Scientist: The target is V-type ATP synthase subunit F from Candidatus Methanosuratincola, and the binder is an antibody Fv, numbered sequentially along each chain.
Target: MKIFFVGSPQLADGYKIAGVDPIAVATEDDFLQALQSLASNEEAGIVLMDSDYASAVKGKVEKLKIRSKLPVFIEVPGRKTGAAVDLKAMISRIMGVNV
Starting design: VH: QVQLLESGGKLVKPGGSLRLSCAASGFTFSKYAMIWIRQAPGKGLEWISYIKGNGSIIIYADSLMGRFTISRDNAKNSLYLQMNSLRTEDTAVYYCARLGIVKIIRGLPLHSIDHWGQGTLVTVSS VL: DIVMTQSPLSLPVTPGEPASISCRSSQSSSLLGIGNLLEWYLQKPGQSPQLLIYLASNRASGVPDRFSGSGSGTDFTLKISRVEAEDAGVYYCMQHSFDGYTFGGGTKVEIK

Structure prediction before any mutation:
């Protein structure tokens, strides 16, 4: 099982350091296409979605969350919430493991 | 030597039901998403439904209006399409097909329809 | 919903001549700015379809180099540099979307 992040390039490096596979996107269309690709990925267990992008396409994100039993799609703070988020603690909580 | 073989196509009356099967061999069936595609006589291709390898995601074309159900039995290497409330416009050759990875781009697998069955004919007629 | 429009509907071609098939999509489908999620399929008479091109321009394994795909955004073209008899059949473009797959209406290539 793998954990992916889809979102802004500015957040992607932090996730990579935390052991999450980052997918940097620049447009809402690229965001949706990356989610579709990860939905069909047989090794994807968790997909972390940048909330700035997810909120802009809320209807499609909600549809994806409903139809997907695996991977689980989880919204995470975007750029606007700042650097106060402890990515390692958040990821450990999501995975159910200590960092 | 990937092989996909559809079966179960026959003549049915409007309003009837029919279950199609697709037997898979030559690959690890449970690791591949599968789809159904149909083609009415003399017409183009129409995607019907998608099911992920582990069955965790199922998608239907909106045009089906809930009349068809895709399922799989990974222990039997089999894909199914349950068709209910059949209409004359459902007359078609039905293909099962496999989605395989054709490229990996920056950690994202790109899938394409890399193998198709021979098809099975469903005729819906009075 | 995505609408895929192919032209021409029918294309008679003399062997050895080039052929060009157009596909227009109502929406762009791009993957990370690298390429468009557009594919071309050939259905030869009496056969199941087969993949020719993926990502708008990449040839699938075993596809001859006389086939080439091009285009971006919403407008795509399949070219056959010199048509051979075995190239006869119906060509379909197809685009991945969030909610499934959409095929074009097909272009029938006939050898004169």
Every structure and every change in binding we discuss is computed by a prediction model; none of it is measured at the bench.

Scientist: Round one makes three heavy-chain mutations: S30R in CDR-H1, plus S56D and I59T in CDR-H2. How does the trio do?

Colleague: It ranks worse, so the starting design remains the parent. In the parent, Ser30 only grazes the target's Glu42. Ser56 does more: its backbone pairs with Lys69, its side chain hydrogen-bonds to the backbone of Leu70, and it packs against both. Ile59 rests on Arg67. The variant can't be placed reliably, so it has no new contacts to read. One plausible factor is that threonine offers Arg67 less greasy surface than isoleucine, but the three changes can't be separated.

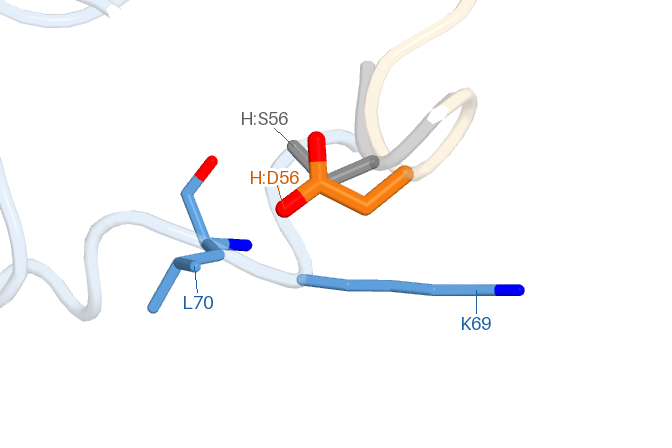
Close-up of heavy-chain S56D laid onto the parent's pose, with the old side chain gray, the new one orange and target residues Lys69 and Leu70 blue. Throughout, dashed lines are the polar contacts of just the one model drawn; a bond that most other predictions lack is treated as absent in the text.

Scientist: Next, heavy-chain H111M in CDR-H3 goes in with light-chain G33E in CDR-L1. What happens?

Colleague: The pair is strongly disfavored by the calculation, and the parent stands. His111 hydrogen-bonds to the target's Ser40 and packs on it, while light-chain Gly33 sits close to Asp30 with hardly any contact. Again the modelled variant has no dependable pose. Glutamate would bring a negative charge near the acidic Asp30, which probably hurts, though methionine also gives up histidine's hydrogen-bonding ability.

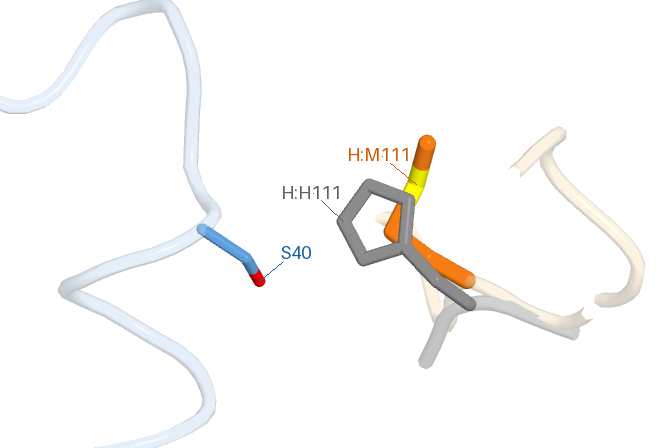
Close-up of heavy-chain H111M laid onto the parent's pose, with target residue Ser40.

Scientist: Round three stays in CDR-H2 with heavy-chain K52R and S56H. Arginine keeps the positive charge. Is that enough?

Colleague: No, predicted affinity decreases sharply, and the parent is unchanged. The Lys52 side chain hydrogen-bonds to the backbone of Ala39, Asn41 and Leu70, and packs on Ser40 and Glu42. Ser56 makes the Lys69 and Leu70 contacts described earlier. Neither replacement is placed with confidence. Both are bulkier than what they replace, so crowding is a reasonable guess, with the blame unassigned.

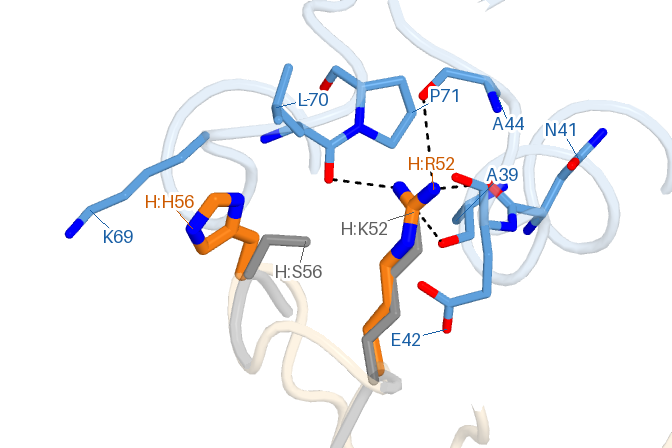
Close-up of heavy-chain K52R and S56H, with target residues Ala39, Asn41, Glu42, Ala44, Lys69, Leu70 and Pro71.

Scientist: Now heavy-chain A33Q in CDR-H1 with light-chain L37R in CDR-L1. Both side chains become larger and more polar. Does the calculation like them?

Colleague: Yes, the double mutant ranks better and becomes the parent. Heavy-chain Ala33 hardly reaches Glu42, whereas Gln33 packs on the target's Ser40. Light-chain Leu37 packs on the target's Gln33, but Arg37 only brushes Gln33 and Gln36. Pro109 also loses its packing on Asn41, and His111 its packing on Ser40. The longer, polar glutamine may suit the polar Ser40, but the pairing leaves that unproven.

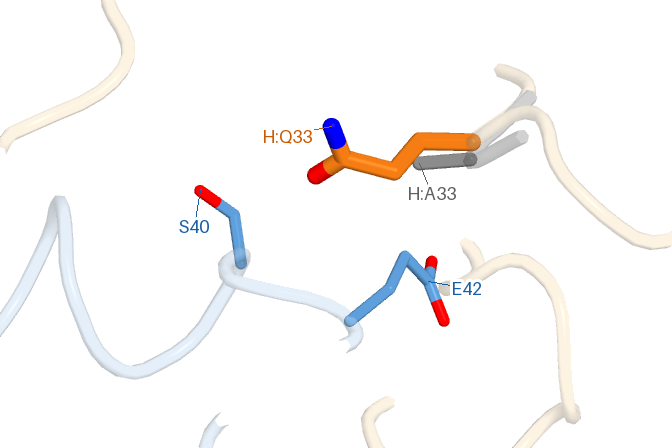
Close-up of heavy-chain A33Q, with target residues Ser40 and Glu42.

Scientist: On that parent, round five combines heavy-chain S56W in CDR-H2, heavy-chain P109S in CDR-H3 and light-chain D99W in CDR-L3. The result?

Colleague: This triple underperforms badly in silico and is dropped. Ser56 still holds Lys69 and Leu70 in the parent, Pro109 makes a backbone hydrogen bond to Ser37, and light-chain Asp99 forms salt bridges with Lys63 and Arg67. No reliable pose shows what replaces them. Tryptophan is uncharged, so it can't maintain those salt bridges; that likely contributes, alongside whatever the other two changes do.

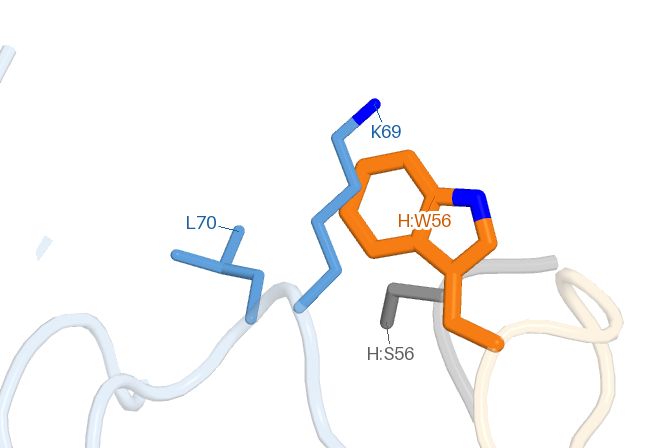
Close-up of heavy-chain S56W, with target residues Lys69 and Leu70.

Scientist: Round six pairs heavy-chain H111N with light-chain F98D in CDR-L3, an aromatic ring exchanged for a negative charge. How does it rank?

Colleague: Far worse, so the parent carries on. By now His111 just skims Ser40. Phe98 is busier, packing on Lys60 and Leu64 while its backbone hydrogen-bonds to Arg67. The variant's own contacts are unresolved. Aspartate might be expected to welcome nearby lysines, yet it can't offer Leu64 a greasy surface, and that loss is the likelier problem.

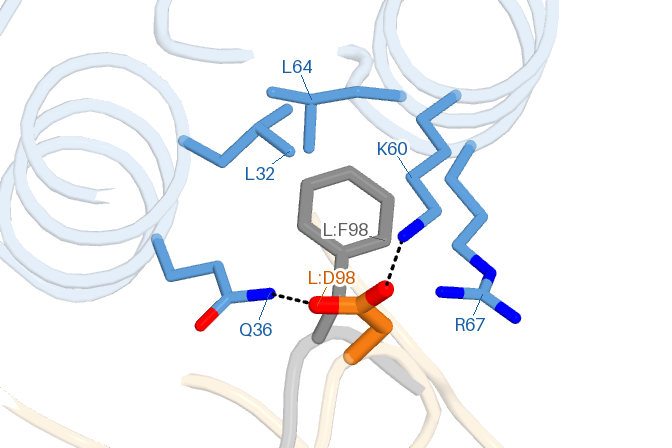
Close-up of light-chain F98D, with target residues Leu32, Gln36, Lys60, Leu64 and Arg67.

Scientist: What if the same two positions take heavy-chain H111Y and light-chain F98T, with no added charge?

Colleague: Predicted affinity again drops by a large margin, and the parent is kept. The contacts at stake are the same: a light touch on Ser40 from His111, and the Phe98 packing on Lys60 and Leu64. The model settles on no trustworthy arrangement. Threonine is neutral but small, which fits the idea that position 98 needs a broad nonpolar side chain. Tyr111 may share the blame.

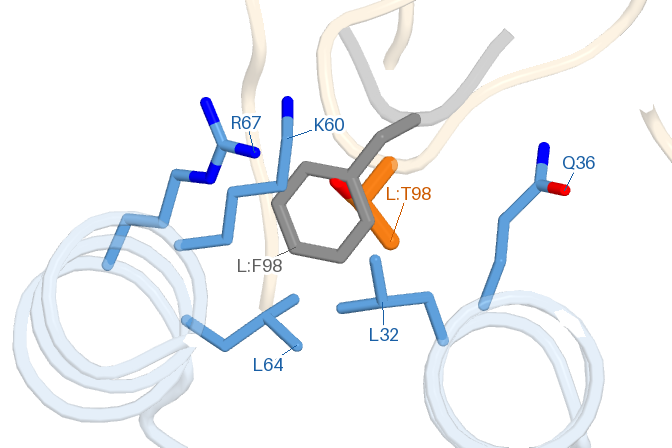
Close-up of light-chain F98T, with target residues Leu32, Gln36, Lys60, Leu64 and Arg67.

Scientist: Round eight turns to the first CDR of each chain, with heavy-chain K31Y and light-chain L31R. Any shift?

Colleague: Essentially none: it ranks level with the parent and isn't adopted. Heavy-chain Lys31 barely meets Glu42, and Tyr31 has no steady contact. Light-chain Leu31 has none either, while the Arg31 side chain hydrogen-bonds to the backbone of Ala56. Elsewhere, heavy-chain Asn54 gains a hydrogen bond to Glu42, and light-chain Ile34 and Gly35 gain backbone hydrogen bonds to Asp29. The contacts don't explain why these additions bring no predicted benefit.

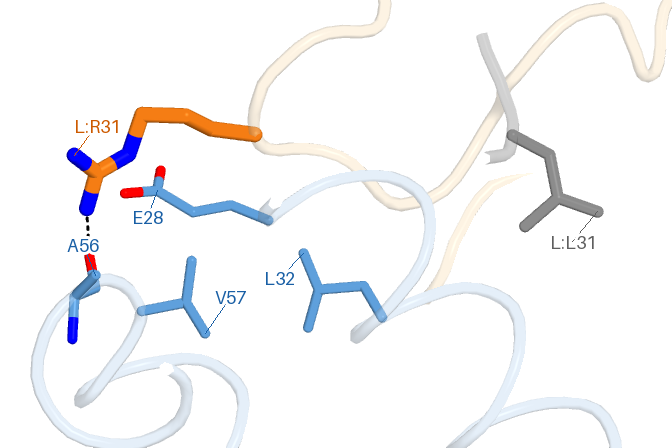
Close-up of light-chain L31R, with the old binder laid onto the new pose and target residues Glu28, Leu32, Ala56 and Val57.

Scientist: Then light-chain G35V and R37L, both in CDR-L1. The second restores the starting leucine. Where does that land?

Colleague: The pair outperforms the parent in silico and replaces it. Oddly, neither residue does much directly: Gly35 and Val35 both lack steady target contact, and Leu37 only brushes the target's Gln33, much as Arg37 does. The gains lie elsewhere. Heavy-chain Gly107 makes a backbone hydrogen bond to Asn41, Pro109 packs on Asn41 again, and light-chain Asp99 adds a salt bridge with Lys60. How the mutations lead to those gains isn't visible in the contacts.

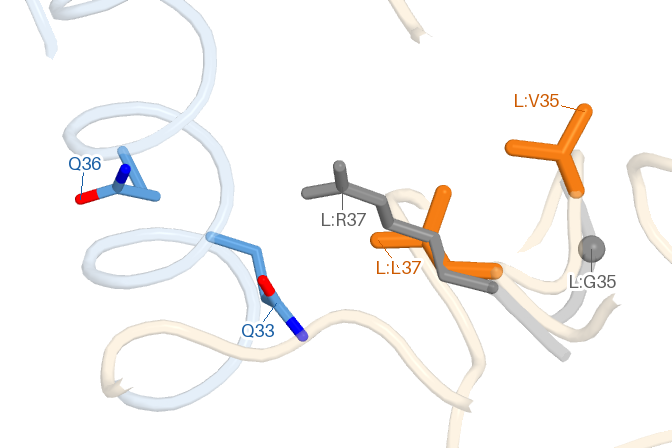
Close-up of light-chain R37L and G35V, with target residues Gln33 and Gln36.

Scientist: Round ten tests heavy-chain S56I in CDR-H2 and P109N in CDR-H3. Can a greasy side chain work at 56?

Colleague: Not in this pairing, which ranks far worse and leaves the parent in place. This time there is a pose to read. Ile56 still packs on Lys69 and Leu70 but loses Ser56's hydrogen bonds, and isoleucine's side chain can't form any. Asn109 keeps the backbone hydrogen bond to Ser37 but not the packing on Asn41. Tyr50 gains a hydrogen bond to Gln36, while light-chain Phe98 loses its backbone bond to Arg67 and Asp99 its salt bridge with Lys63. Lost hydrogen bonding at 56 is a likely part of the cost.

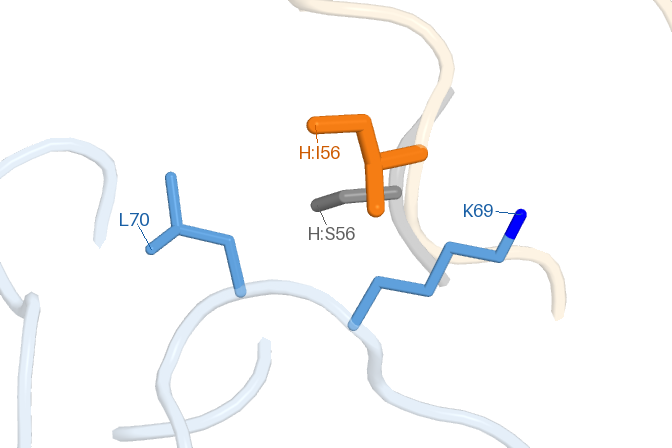
Close-up of heavy-chain S56I, with target residues Lys69 and Leu70.

Scientist: Now heavy-chain L108D in CDR-H3 with light-chain D99Y in CDR-L3, so a charge arrives at one site and leaves another. The verdict?

Colleague: Heavily disfavored by the calculation; the parent survives. Leu108 packs into a mostly nonpolar patch of Ile23, Ala34, Ser37 and Leu38, and Asp99 bridges Lys60 and Lys63. The variant yields no dependable contacts. A charged aspartate probably sits poorly against that patch, while tyrosine gives up the negative charge facing the lysines. Either could matter.

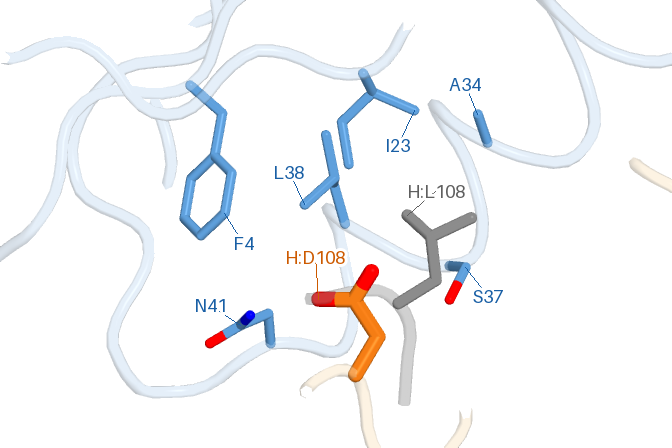
Close-up of heavy-chain L108D laid onto the parent's pose, with target residues Phe4, Ile23, Ala34, Ser37, Leu38 and Asn41.

Scientist: Round twelve uses heavy-chain P109R and light-chain L32P, in CDR-H3 and CDR-L1. Does the added positive charge help?

Colleague: The combination ranks far worse, so nothing carries forward. Yet Arg109 looks good on paper: it keeps the backbone hydrogen bond to Ser37 and the packing on Asn41, and adds packing and a salt bridge with Glu43. Light-chain Pro32 still packs on Asp30 but loses Leu32's backbone hydrogen bond to it, plausibly because proline's backbone has fewer hydrogen-bonding options. Leu108 also loses its packing on Ala34. A new salt bridge evidently doesn't guarantee a better prediction.

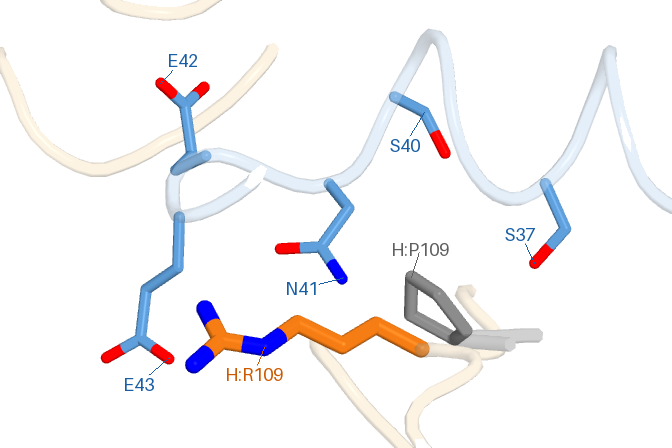
Close-up of heavy-chain P109R, with target residues Ser37, Ser40, Asn41, Glu42 and Glu43.

Scientist: Three light-chain mutations come next: L31K and G33F in CDR-L1, and D99H in CDR-L3. What do they do together?

Colleague: Predicted affinity falls a long way, and the parent holds. Leu31 now packs on the target's Gln33, Gly33 lightly touches Asp30, and Asp99 bridges Lys60 and Lys63. None of the replacements can be located with confidence. Histidine lacks aspartate's negative charge, so weaker attraction to the lysines is a fair inference, but the trio can't be untangled.

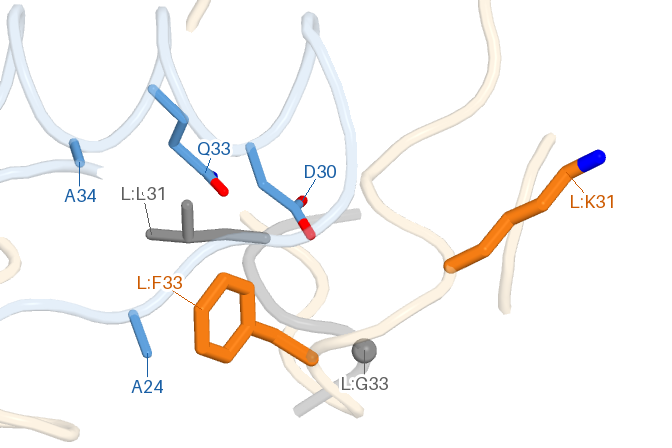
Close-up of light-chain G33F and L31K, with target residues Ala24, Asp30, Gln33 and Ala34.

Scientist: Round fourteen has heavy-chain S56R with light-chain F98S. One side chain grows and gains charge, the other shrinks. How do they fare?

Colleague: They underperform the parent by a wide margin and are discarded. Ser56 still makes its full set of contacts with Lys69 and Leu70. Phe98 now packs on Leu32, Lys60, Leu64 and Arg67, with its backbone bonded to Arg67. The variant's interface is unresolved. Arg56 would meet Lys69 with a like charge, and small, polar Ser98 can't cover what phenylalanine covers, so both changes are suspects.

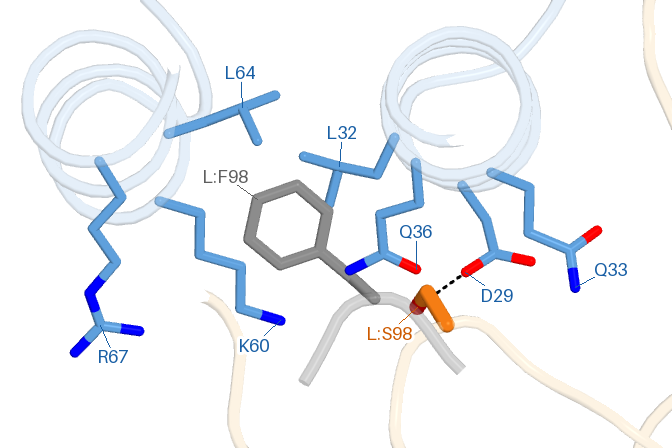
Close-up of light-chain F98S, with target residues Asp29, Leu32, Gln33, Gln36, Lys60, Leu64 and Arg67.

Scientist: What about heavy-chain L108N with light-chain S97L? Asparagine is polar but uncharged.

Colleague: Removing the charge doesn't rescue position 108: the pair ranks far worse, and the parent stays. Leu108 still fills the patch formed by Ile23, Ala34, Ser37 and Leu38, while light-chain Ser97 only grazes Gln33 and Gln36. No firm pose emerges for the variant. Asparagine's polarity is probably a poor match for the patch, though Leu97 may also contribute.

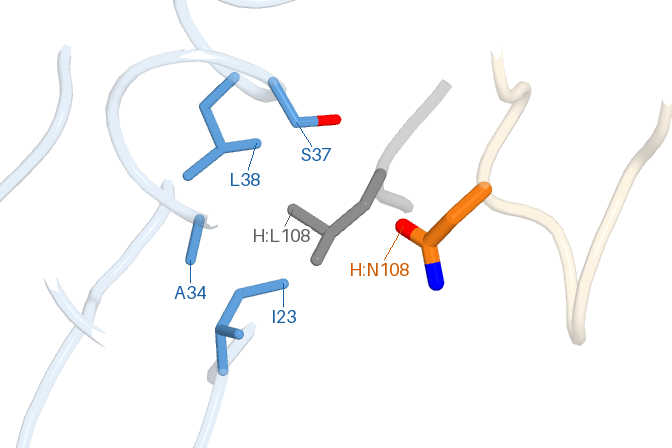
Close-up of heavy-chain L108N laid onto the parent's pose, with target residues Ile23, Ala34, Ser37 and Leu38.

Scientist: Round sixteen stays on the heavy chain, with Y32W in CDR-H1 plus I57F and I59V in CDR-H2. What does the calculation say?

Colleague: It favors the trio, which becomes the parent. Ile57 packs on Ala39 and Ser68; Phe57 keeps both and adds Gln36, Leu64 and Arg67. Val59 still packs on Arg67, and residue 32 has no steady contact before or after. Tyr50 gains a hydrogen bond to Gln36, and the backbones of Ser56 and Ile58 pair with Leu70 and Arg67. On the light chain, Leu32 loses its packing on Asp30, and Asp99 its bridge to Lys63. Phenylalanine's larger nonpolar surface is the likeliest help, but it isn't isolated.

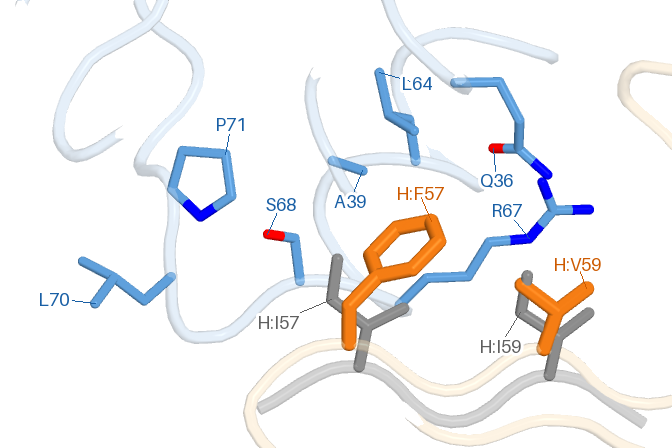
Close-up of heavy-chain I57F and I59V, with target residues Gln36, Ala39, Leu64, Arg67, Ser68, Leu70 and Pro71.

Scientist: On this parent, heavy-chain Y50S and S56I in CDR-H2 join light-chain F98W in CDR-L3. Does another aromatic serve at 98?

Colleague: The set ranks worse, so the parent is retained. Trp98 packs on Leu32, Lys60, Leu64 and now Lys63, but no longer on Gln36 or Arg67. Its backbone bonds to Arg67 and Gln33, no longer to Gln36. Ser50 loses Tyr50's bond to Gln36, and Ile56 again packs without Ser56's hydrogen bonds. Lys52, Phe57 and Pro109 each lose a contact too. Light-chain Asp99 regains bridges to Lys63 and Arg67, and Leu32 its packing on Asp30. Less hydrogen bonding overall may outweigh those gains, and tryptophan alone isn't tested.

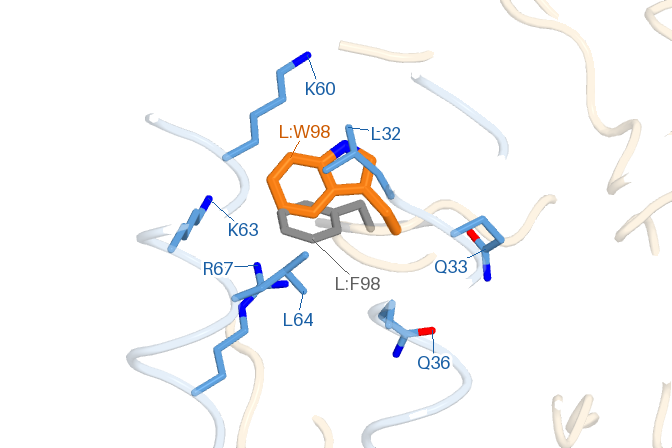
Close-up of light-chain F98W, with target residues Leu32, Gln33, Gln36, Lys60, Lys63, Leu64 and Arg67.

Scientist: Then heavy-chain S56N and F57Y, two conservative changes in CDR-H2. Is there any movement?

Colleague: Barely any; the pair ranks about even with the parent and isn't taken up. Asn56 keeps the backbone pairing and the packing on Lys69 and Leu70, but loses the side-chain hydrogen bond to Leu70's backbone. Tyr57 gives up Gln36, keeps its other packing and gains a hydrogen bond to Arg67. Light-chain Phe98 loses its contacts with Gln36. Gains and losses may roughly cancel.

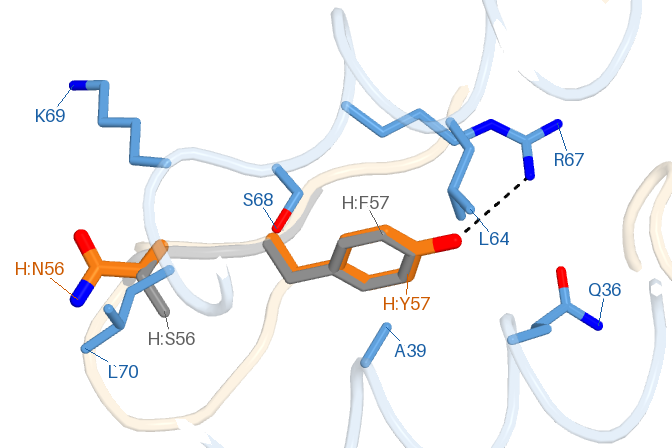
Close-up of heavy-chain F57Y and S56N, with target residues Gln36, Ala39, Leu64, Arg67, Ser68, Lys69 and Leu70.

Scientist: So which design is the overall best?

Colleague: The parent from round sixteen. It carries Y32W, A33Q, I57F and I59V on the heavy chain and G35V on the light chain, and it ranks far better than the start.
Final design: VH: QVQLLESGGKLVKPGGSLRLSCAASGFTFSKWQMIWIRQAPGKGLEWISYIKGNGSFIVYADSLMGRFTISRDNAKNSLYLQMNSLRTEDTAVYYCARLGIVKIIRGLPLHSIDHWGQGTLVTVSS VL: DIVMTQSPLSLPVTPGEPASISCRSSQSSSLLGIVNLLEWYLQKPGQSPQLLIYLASNRASGVPDRFSGSGSGTDFTLKISRVEAEDAGVYYCMQHSFDGYTFGGGTKVEIK

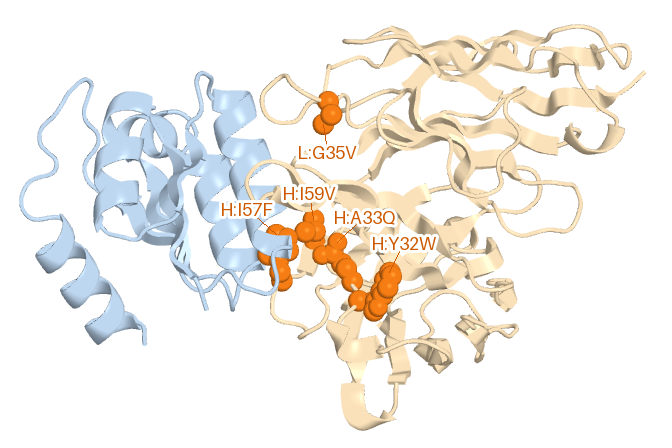
The whole final complex, with the target pale blue, the binder pale orange and the side chains that differ from the start shown as orange spheres.

Scientist: What does this target want from a binder?

Colleague: The predictions favor a nonpolar CDR-H3 tip: leucine at heavy-chain 108, against Ile23, Ala34, Ser37 and Leu38. Both polar replacements there sit in pairs that fall far behind. In CDR-H2, they favor a broad aromatic at 57, with phenylalanine and tyrosine looking similar, and small serine at 56, where only asparagine, alongside F57Y, holds level. Lys52 appears worth keeping, though arginine is tried only once, with S56H.

On the light chain, they favor phenylalanine at 98 over small or acidic side chains, and aspartate at 99 facing Lys60, Lys63 and Arg67, where every uncharged or histidine replacement comes in a losing set. Avoid putting bulk or negative charge at light-chain Gly33, near Asp30, and be wary of replacing Pro109, even where a new salt bridge appears. Nearly all of this comes from combined mutations, so treat each position as a strong hint to test singly.